# Editing a nanobody against an MJ1316 domain protein

The target was the MJ1316 RNA cyclic group end recognition domain-containing protein from Euryarchaeota.

Target sequence: MRTSHRLLLRFYHDPGYDFSRIEVEYADRGAPGDRSTVHGDRVVALDAQYLEVDAGTHVACIPYHRVRRILYDGEIVWERDWP

Starting nanobody, numbered sequentially along the chain: EVQLVESGGGVVQPGGSLRLSCAASGFTDSDNRAYWYRQAAGIERELIASIHSDGSTYYVKSVKGRFTISRDNSENTMYLQMNSLRAEDTGLYYCAKIEVDEDDYDSWRVVYTMYWGQGTLVTVSS

In silico complex, binder last:
């Protein structure tokens, strides 16, 4: 299990945290700066291999290995080097 | 050869109930993830509910507490129980599934395909 996946599951299940205050920054080739951010209230599922995000007319699948930062209330709680 | 067929739509009074079904065939993945979308006239389709391989569920705010997604793996069928229906629930209801074909670490690209049914019409009117 990827560390980003394990951490997101912890925030999701821990009643001491509000998952809607989570932001997930991930590598996204073609976006400004090759990065995108999704708020926790747009996360549909924390699946085994992907977090699934409500992208409007479809679900987007973001592999956990693309997650670069996790923020809670605007504070970085986990990050790894940009590739 | 992948097919999704919705059924159970119809005309119902406000406050009424309907149960939609989605029969799936031709999928090679044992993953049982499935989604319900709806499309009202003049707007883009929207996700309303999903069920995932571990049995967890997701609902949008407008249907939470009123709609229940479930599945019967022995019949490869997903259901949407819709209670306390309102006029704004009127629309075409689609089931959908996703297959993730490849995760390409070098290109940072995930290849996936969403499959859609043809829809079943729900009309809520007095």

All structures and binding outcomes described here were computed, not measured.

## CDR3 and its neighbours in CDR1 and CDR2

Round 1 made E102S and D104Y in the binder's CDR3. E102 had no steady target contact, and D104 only grazed target R66. The predicted result was an improvement on the starting design, and the variant became the parent sequence. Neither new residue held a contact, although binder R45 gained packing on target T57 and binder H52 a hydrogen bond to target D47. Shedding two negative charges may have suited this acid-rich site.

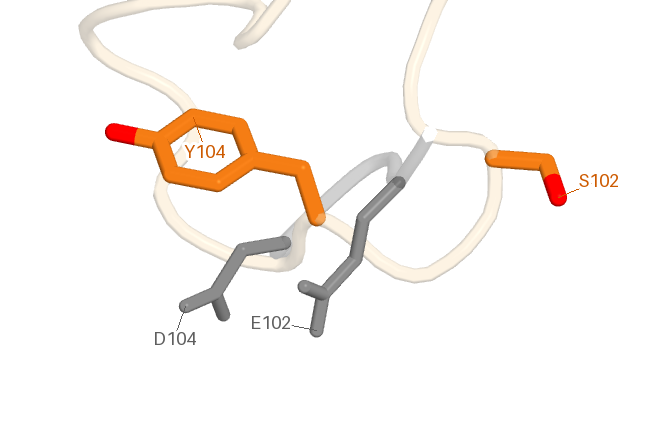
E102S and D104Y, with old side chains in gray and new ones in orange; target residues, blue in close-ups, are too distant to appear here. Dashes in these pictures mark polar contacts in a single prediction; the text follows the consensus of the predictions, so the two can differ.

Round 2 combined Y35F in CDR1 with V110A in CDR3. Y35 had hydrogen-bonded to target E52 and rested on V59, while V110 lay against target C61 and P63. Once these edits were introduced, the modelled interaction weakened greatly. No reliable binding arrangement emerged. The missing hydroxyl, the smaller hydrophobic side chain or both could have been responsible.

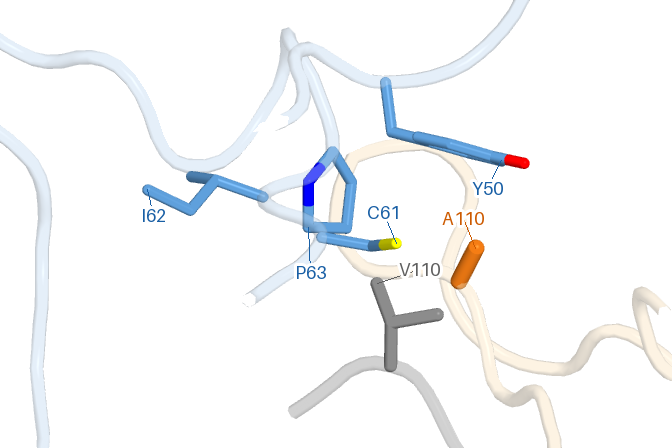
V110A beside target Y50, C61, I62 and P63.

Round 3 made R109Y and V110Y in CDR3, where R109 had brushed target R66 and V110 had met target C61 and P63. With these edits, predicted binding held about steady, and the parent sequence was kept. Y109 made only glancing contacts, while Y110 hydrogen-bonded to target Q49 and lay against Q49, Y50 and P63. There was apparently room for a ring at 110, though the pair brought no net benefit.

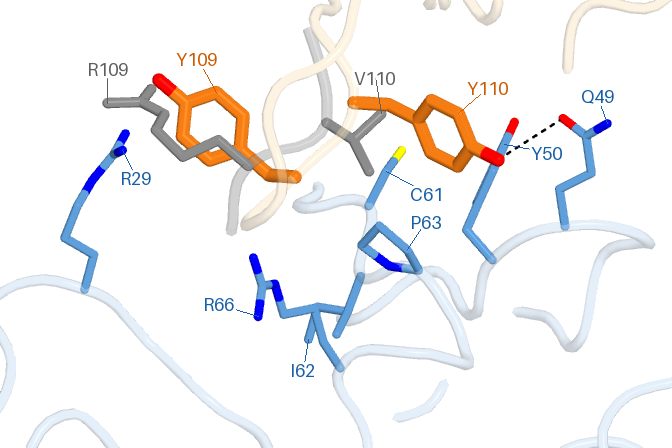
R109Y and V110Y among target R29, Q49, Y50, C61, P63 and R66.

Round 4 paired Y58P in CDR2 with R109Q. Y58 had covered target V43 and V44 and hydrogen-bonded to the backbone of D41, whereas R109 scarcely reached target R66. The computed verdict for binding was severe impairment, with no dependable pose. Proline cannot reproduce tyrosine's contacts and can distort a strand, a plausible cause that this pair did not isolate.

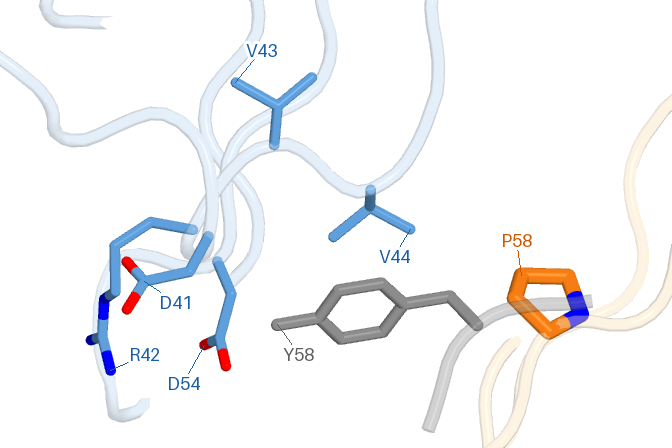
Y58P beside target D41, V43, V44 and D54.

Round 5 made Y112F in CDR3. Y112 had hydrogen-bonded to the backbone of target V59 and leaned on A60 and C61. The prediction was a regression from the parent sequence. F112 touched target V59 and A60 but lacked the hydrogen bond, and binder V110 lost its packing on target C61. The hydroxyl probably helped hold the loop against this target strand.

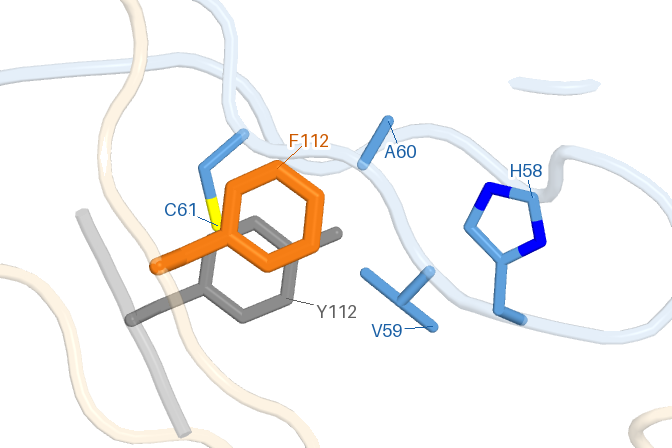
Y112F along target H58, V59, A60 and C61.

Round 6 combined R33E in CDR1 with Y112W. R33 had formed salt bridges with target D47 and E52 and touched A45, while Y112 bonded to the target V59 backbone. Once both edits were made, the predicted interaction weakened sharply, and the binder could not be placed with confidence. Glutamate facing two carboxylates would be repelled, and tryptophan might not fit, so either edit could have contributed.

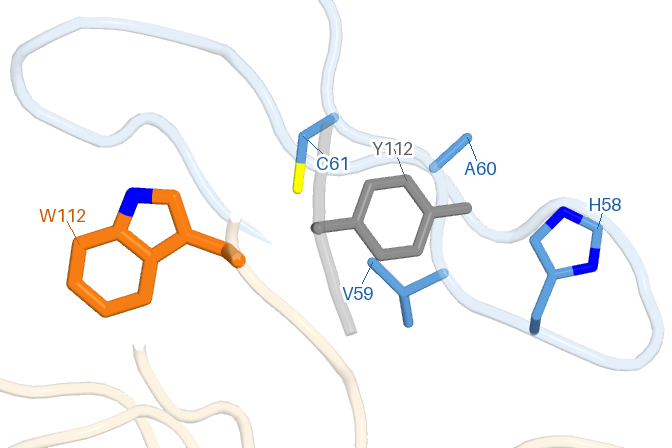
Y112W beside target H58, V59, A60 and C61.

Round 7 made Y35L and Y112L, replacing the tyrosines that hydrogen-bonded to target E52 and the V59 backbone, respectively. With the two leucines, modelled binding weakened greatly, leaving no convincing pose. Leucine is hydrophobic but offers neither a flat ring nor a hydroxyl, which probably mattered at one or both sites.

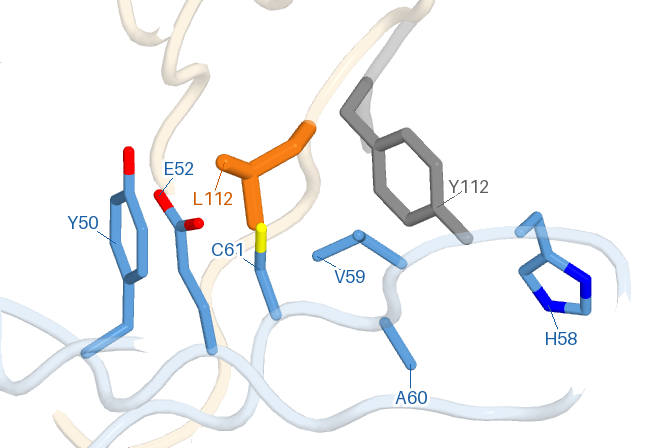
Y112L near target Y50, E52, V59 and C61.

Round 8 introduced H52N in CDR2 and V111P in CDR3. H52 had hydrogen-bonded to target D47, and V111 had no lasting contact. The verdict for predicted binding was a large improvement, and both edits entered the parent sequence.

N52 kept the bond to target D47, and P111 made no steady contact. Elsewhere, binder R109 gained a salt bridge with target D28 and packing on A60, and binder R33 gained a hydrogen bond to target Y50. The binder's framework residues Y37 and R45 lost their bonds to the target backbone. Proline may have stiffened CDR3 in a shape that presented R109, but its effect was not separated from that of H52N.

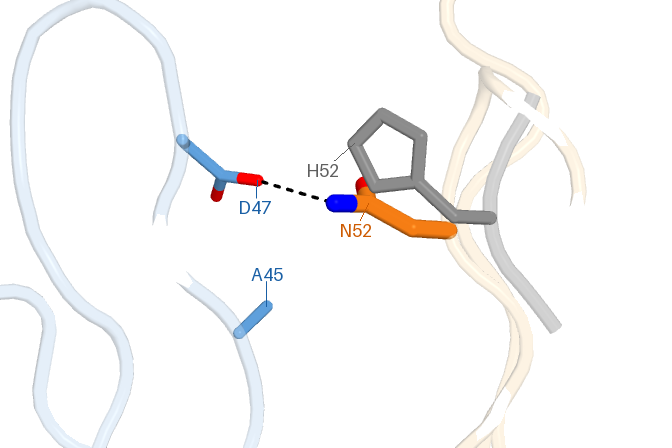
H52N beside target A45 and D47.

## Contacts around target Y50 and V59

Round 9 made Y112H. Y112 now lay against target V59 and C61 and still bonded to the V59 backbone. The computed result was a regression from the parent sequence. H112 kept the hydrogen bond and the contact with target C61 but lost the packing on V59. Together with Y112F, this suggested that the site favored both tyrosine's polar tip and its larger ring.

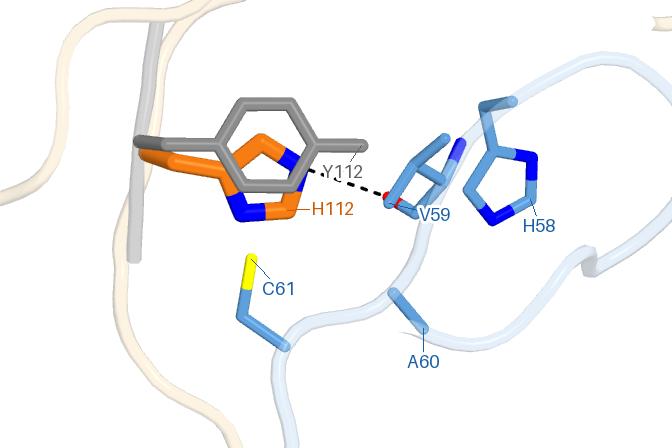
Y112H along target H58, V59, A60 and C61.

Round 10 made V100E in CDR3, where valine had rested against target Y50. Once glutamate was introduced, the modelled interaction weakened. E100 still touched target Y50 and even added a hydrogen bond to it. That bond may not have repaid the cost of partly burying a charge near an acidic surface.

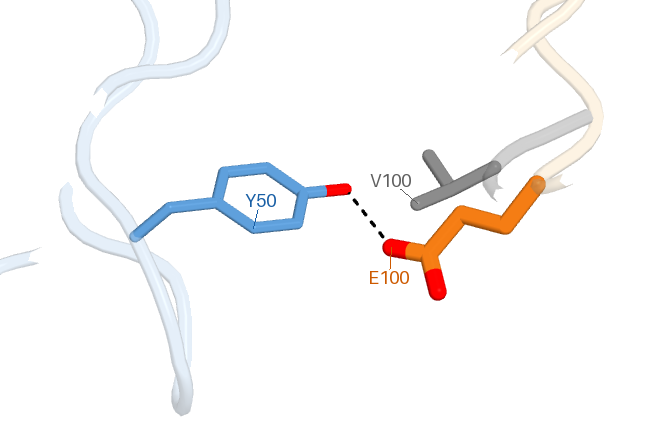
V100E beside target Y50.

Round 11 combined R33K and R109Y. R33 had paired with target D47 and E52 and hydrogen-bonded to Y50, while R109 paired with target D28 and lay across A60 and I62. With these edits, predicted binding weakened. K33 preserved the polar contacts of R33, but Y109 held none, and binder V110 lost a backbone hydrogen bond with target C61. R109 had more to lose than in round 3, which may explain the difference, although a cost from lysine could not be excluded.

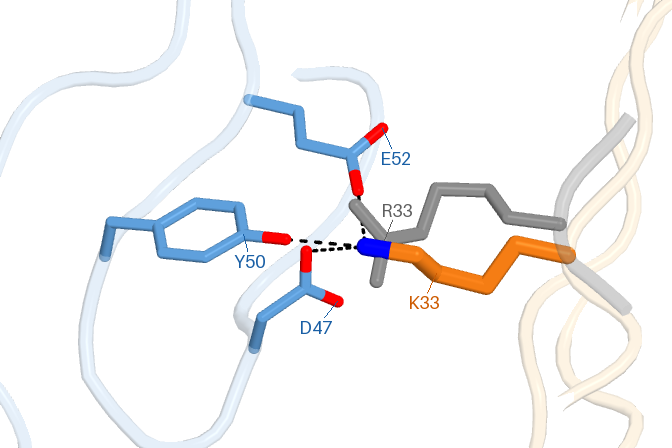
R33K facing target D47, Y50 and E52.

## Aromatic side chains across the three loops

Round 12 made Y58D, replacing the CDR2 tyrosine that covered target V43 and V44 and bonded to the D41 backbone. The computed verdict was severe impairment of binding, and no trustworthy pose remained. Like proline in round 4, aspartate removed the ring from the valines, and its charge was probably unwelcome near target D41 and D54.

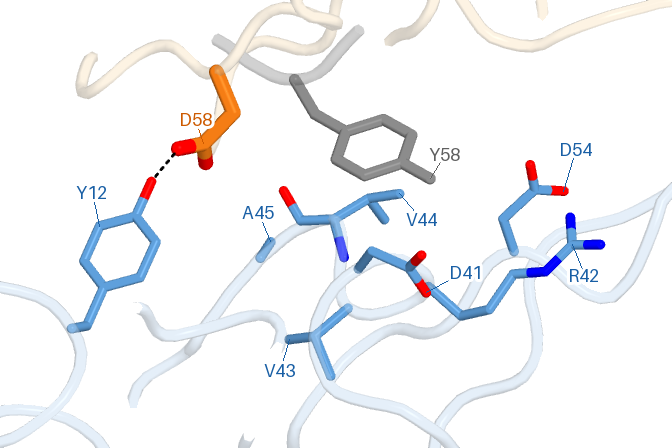
Y58D among target D41, R42, V43, V44 and D54.

Round 13 made W108D in CDR3. W108 had spread across target A27, D28, R29 and R66. The variant was predicted to fall behind the parent sequence. D108 formed a salt bridge with target R29 and a backbone hydrogen bond to R66, but binder R109 lost its packing and binder V110 its backbone bond with target C61. The broad indole ring seemed to seat this stretch of loop better than a charge pair did.

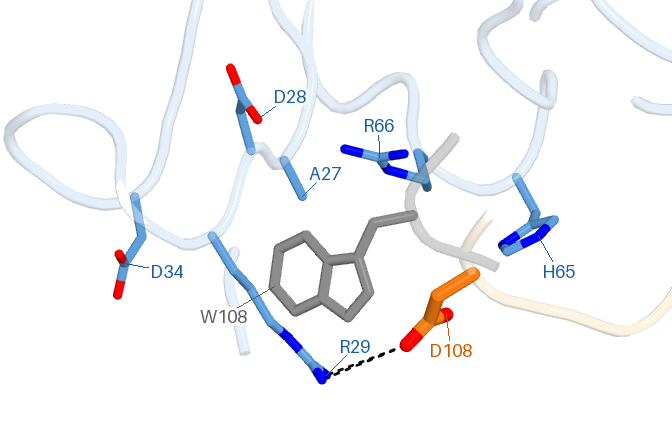
W108D beside target A27, D28, R29 and R66.

Round 14 made Y35I at the CDR1 tyrosine that bonded to target E52 and touched V59. Once isoleucine was introduced, the predicted interaction weakened greatly, with no reliable placement of the binder. This single edit agreed with the paired edits of rounds 2 and 7. All three replacements lacked a hydroxyl, suggesting that the bond to target E52 mattered.

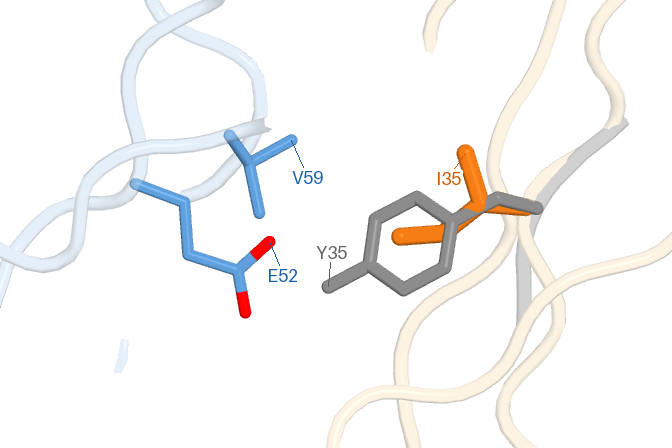
Y35I beside target E52 and V59.

Round 15 combined R33M with W108Y. R33 had engaged target D47, E52 and Y50, and W108 had covered target A27 through R29 and R66. With this pair, modelled binding fell steeply, and no credible complex formed. Methionine could not make salt bridges and tyrosine offered less surface than tryptophan, but their shares of the loss remained unresolved.

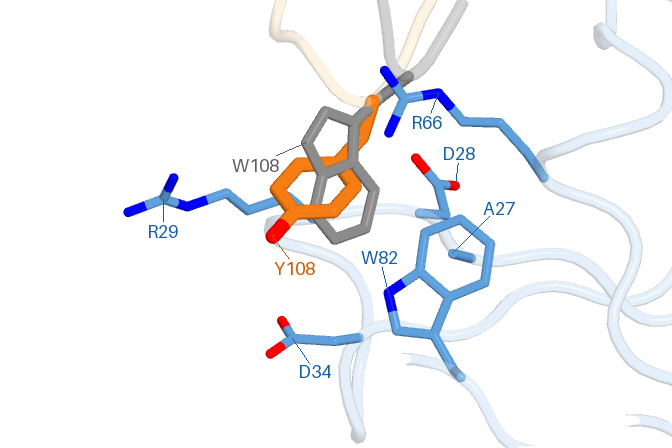
W108Y near target A27, D28, R29, R66 and W82.

Round 16 paired N52H with W108D. N52 had hydrogen-bonded to target D47, and W108 had occupied the patch around target R29. The predicted verdict for binding was impairment. H52 kept the bond to target D47, and D108 formed salt bridges with target R29 and R66, yet binder R109 again lost its packing. As in round 13, complementary charge appeared to be a poor substitute for the ring, while histidine's own effect was unclear.

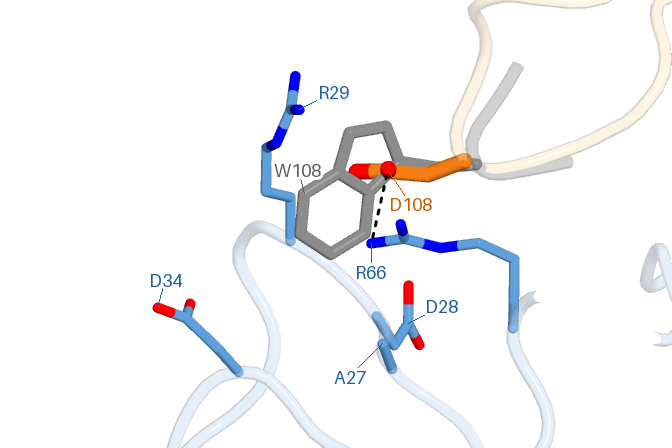
W108D among target A27, D28, R29, D34 and R66.

## The CDR1 periphery and the CDR3 contact surface

Round 17 made D29L in CDR1, where the binder's aspartate had no steady target contact. The prediction was an improvement on the parent sequence, and the edit was carried forward. L29 held no contact either. Binder L47 gained a backbone hydrogen bond with target G56, binder Y58 reached target R42, and binder Y35 shifted its packing from target V59 to E52. Other contacts were lost, including the bond from binder R33 to target Y50. These mixed changes did not clearly explain the gain.

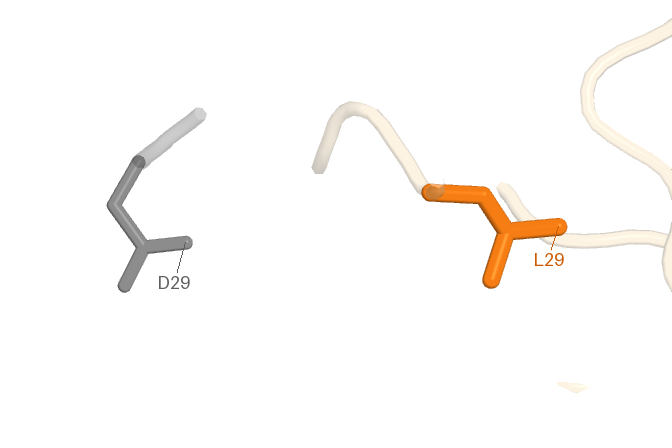
D29L, with no target residue near enough to be drawn.

Round 18 made Y104D and R109D in CDR3. Y104 by now rested on target P63, and R109 paired with target D28 while touching A60 and I62. Once the aspartates were introduced, the computed interaction weakened. D104 held no contact, D109 only skimmed target R66, and binder V110 lost its backbone bond with target C61. Lost packing and a like charge near target D28 could both have contributed.

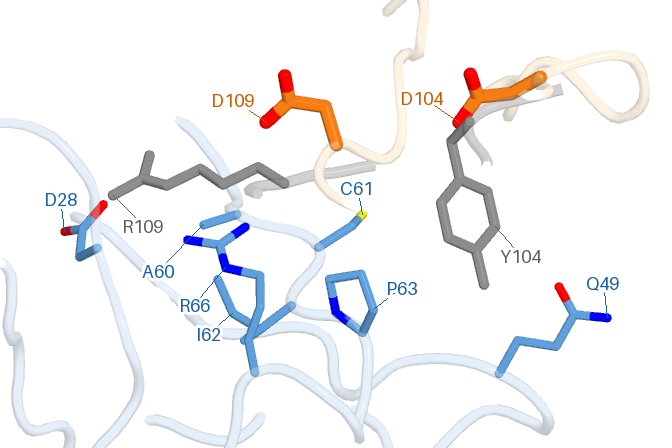
Y104D and R109D near target D28, A60, I62, P63 and R66.

Round 19 made Y112W alone. Y112 had bonded to the target V59 backbone and fitted against V59 and C61. With tryptophan, predicted binding weakened greatly, and no dependable pose emerged. The bulkier ring probably could not fit while preserving that bond. The edit was thus damaging even without R33E, its partner in round 6.

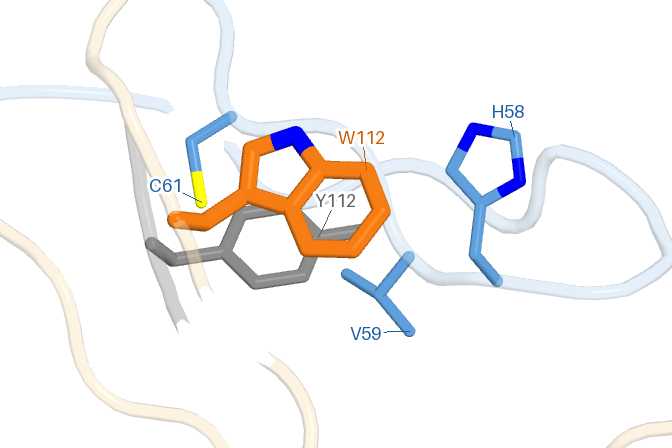
Y112W beside target H58, V59 and C61.

## The whole interface

The best design of the series was the round 17 variant, carrying D29L, H52N, E102S, D104Y and V111P. It was predicted to bind far better than the starting nanobody, and its interface was modelled with confidence.

Final sequence: EVQLVESGGGVVQPGGSLRLSCAASGFTLSDNRAYWYRQAAGIERELIASINSDGSTYYVKSVKGRFTISRDNSENTMYLQMNSLRAEDTGLYYCAKIEVDSDYYDSWRVPYTMYWGQGTLVTVSS

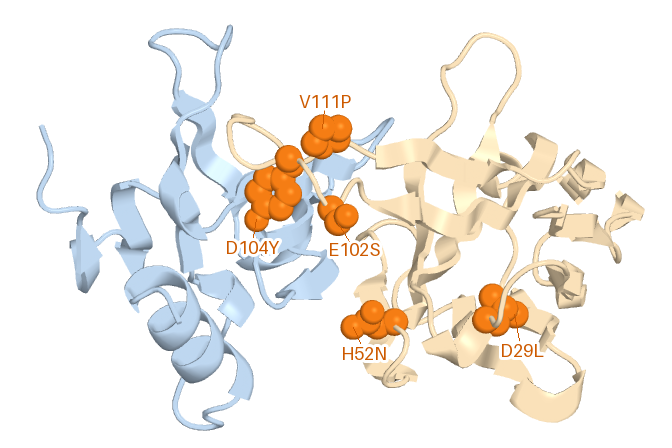
The final complex, with the target in pale blue, the binder in pale orange and the side chains that differ from the start as orange spheres.

The predictions favored a binder that met the target's acidic residues with positive charge: R33 against target D47 and E52, R109 against target D28 and, though it was never edited, framework K61 against target D41. They also favored three tyrosines that combined packing with hydrogen bonding. In the final model, binder Y35 bonded to target E52, binder Y58 covered target R42 through V44 and bonded to D54, and binder Y112 bonded to the target V59 backbone. Position 112 was especially selective, as no other aromatic residue matched tyrosine.

Elsewhere in CDR3, the preferred design placed a broad tryptophan at 108 over target A27 through R29 and R66, a nonpolar valine at 100 against target Y50, and another at 110 against target C61 and P63. The retained edits lay mostly at positions with little direct contact, suggesting that loop shape and overall charge also counted. The predictions disfavored acidic side chains at the contact positions tested, replacing any of the three tyrosines, and trading a well-packed side chain for a new hydrogen bond or salt bridge.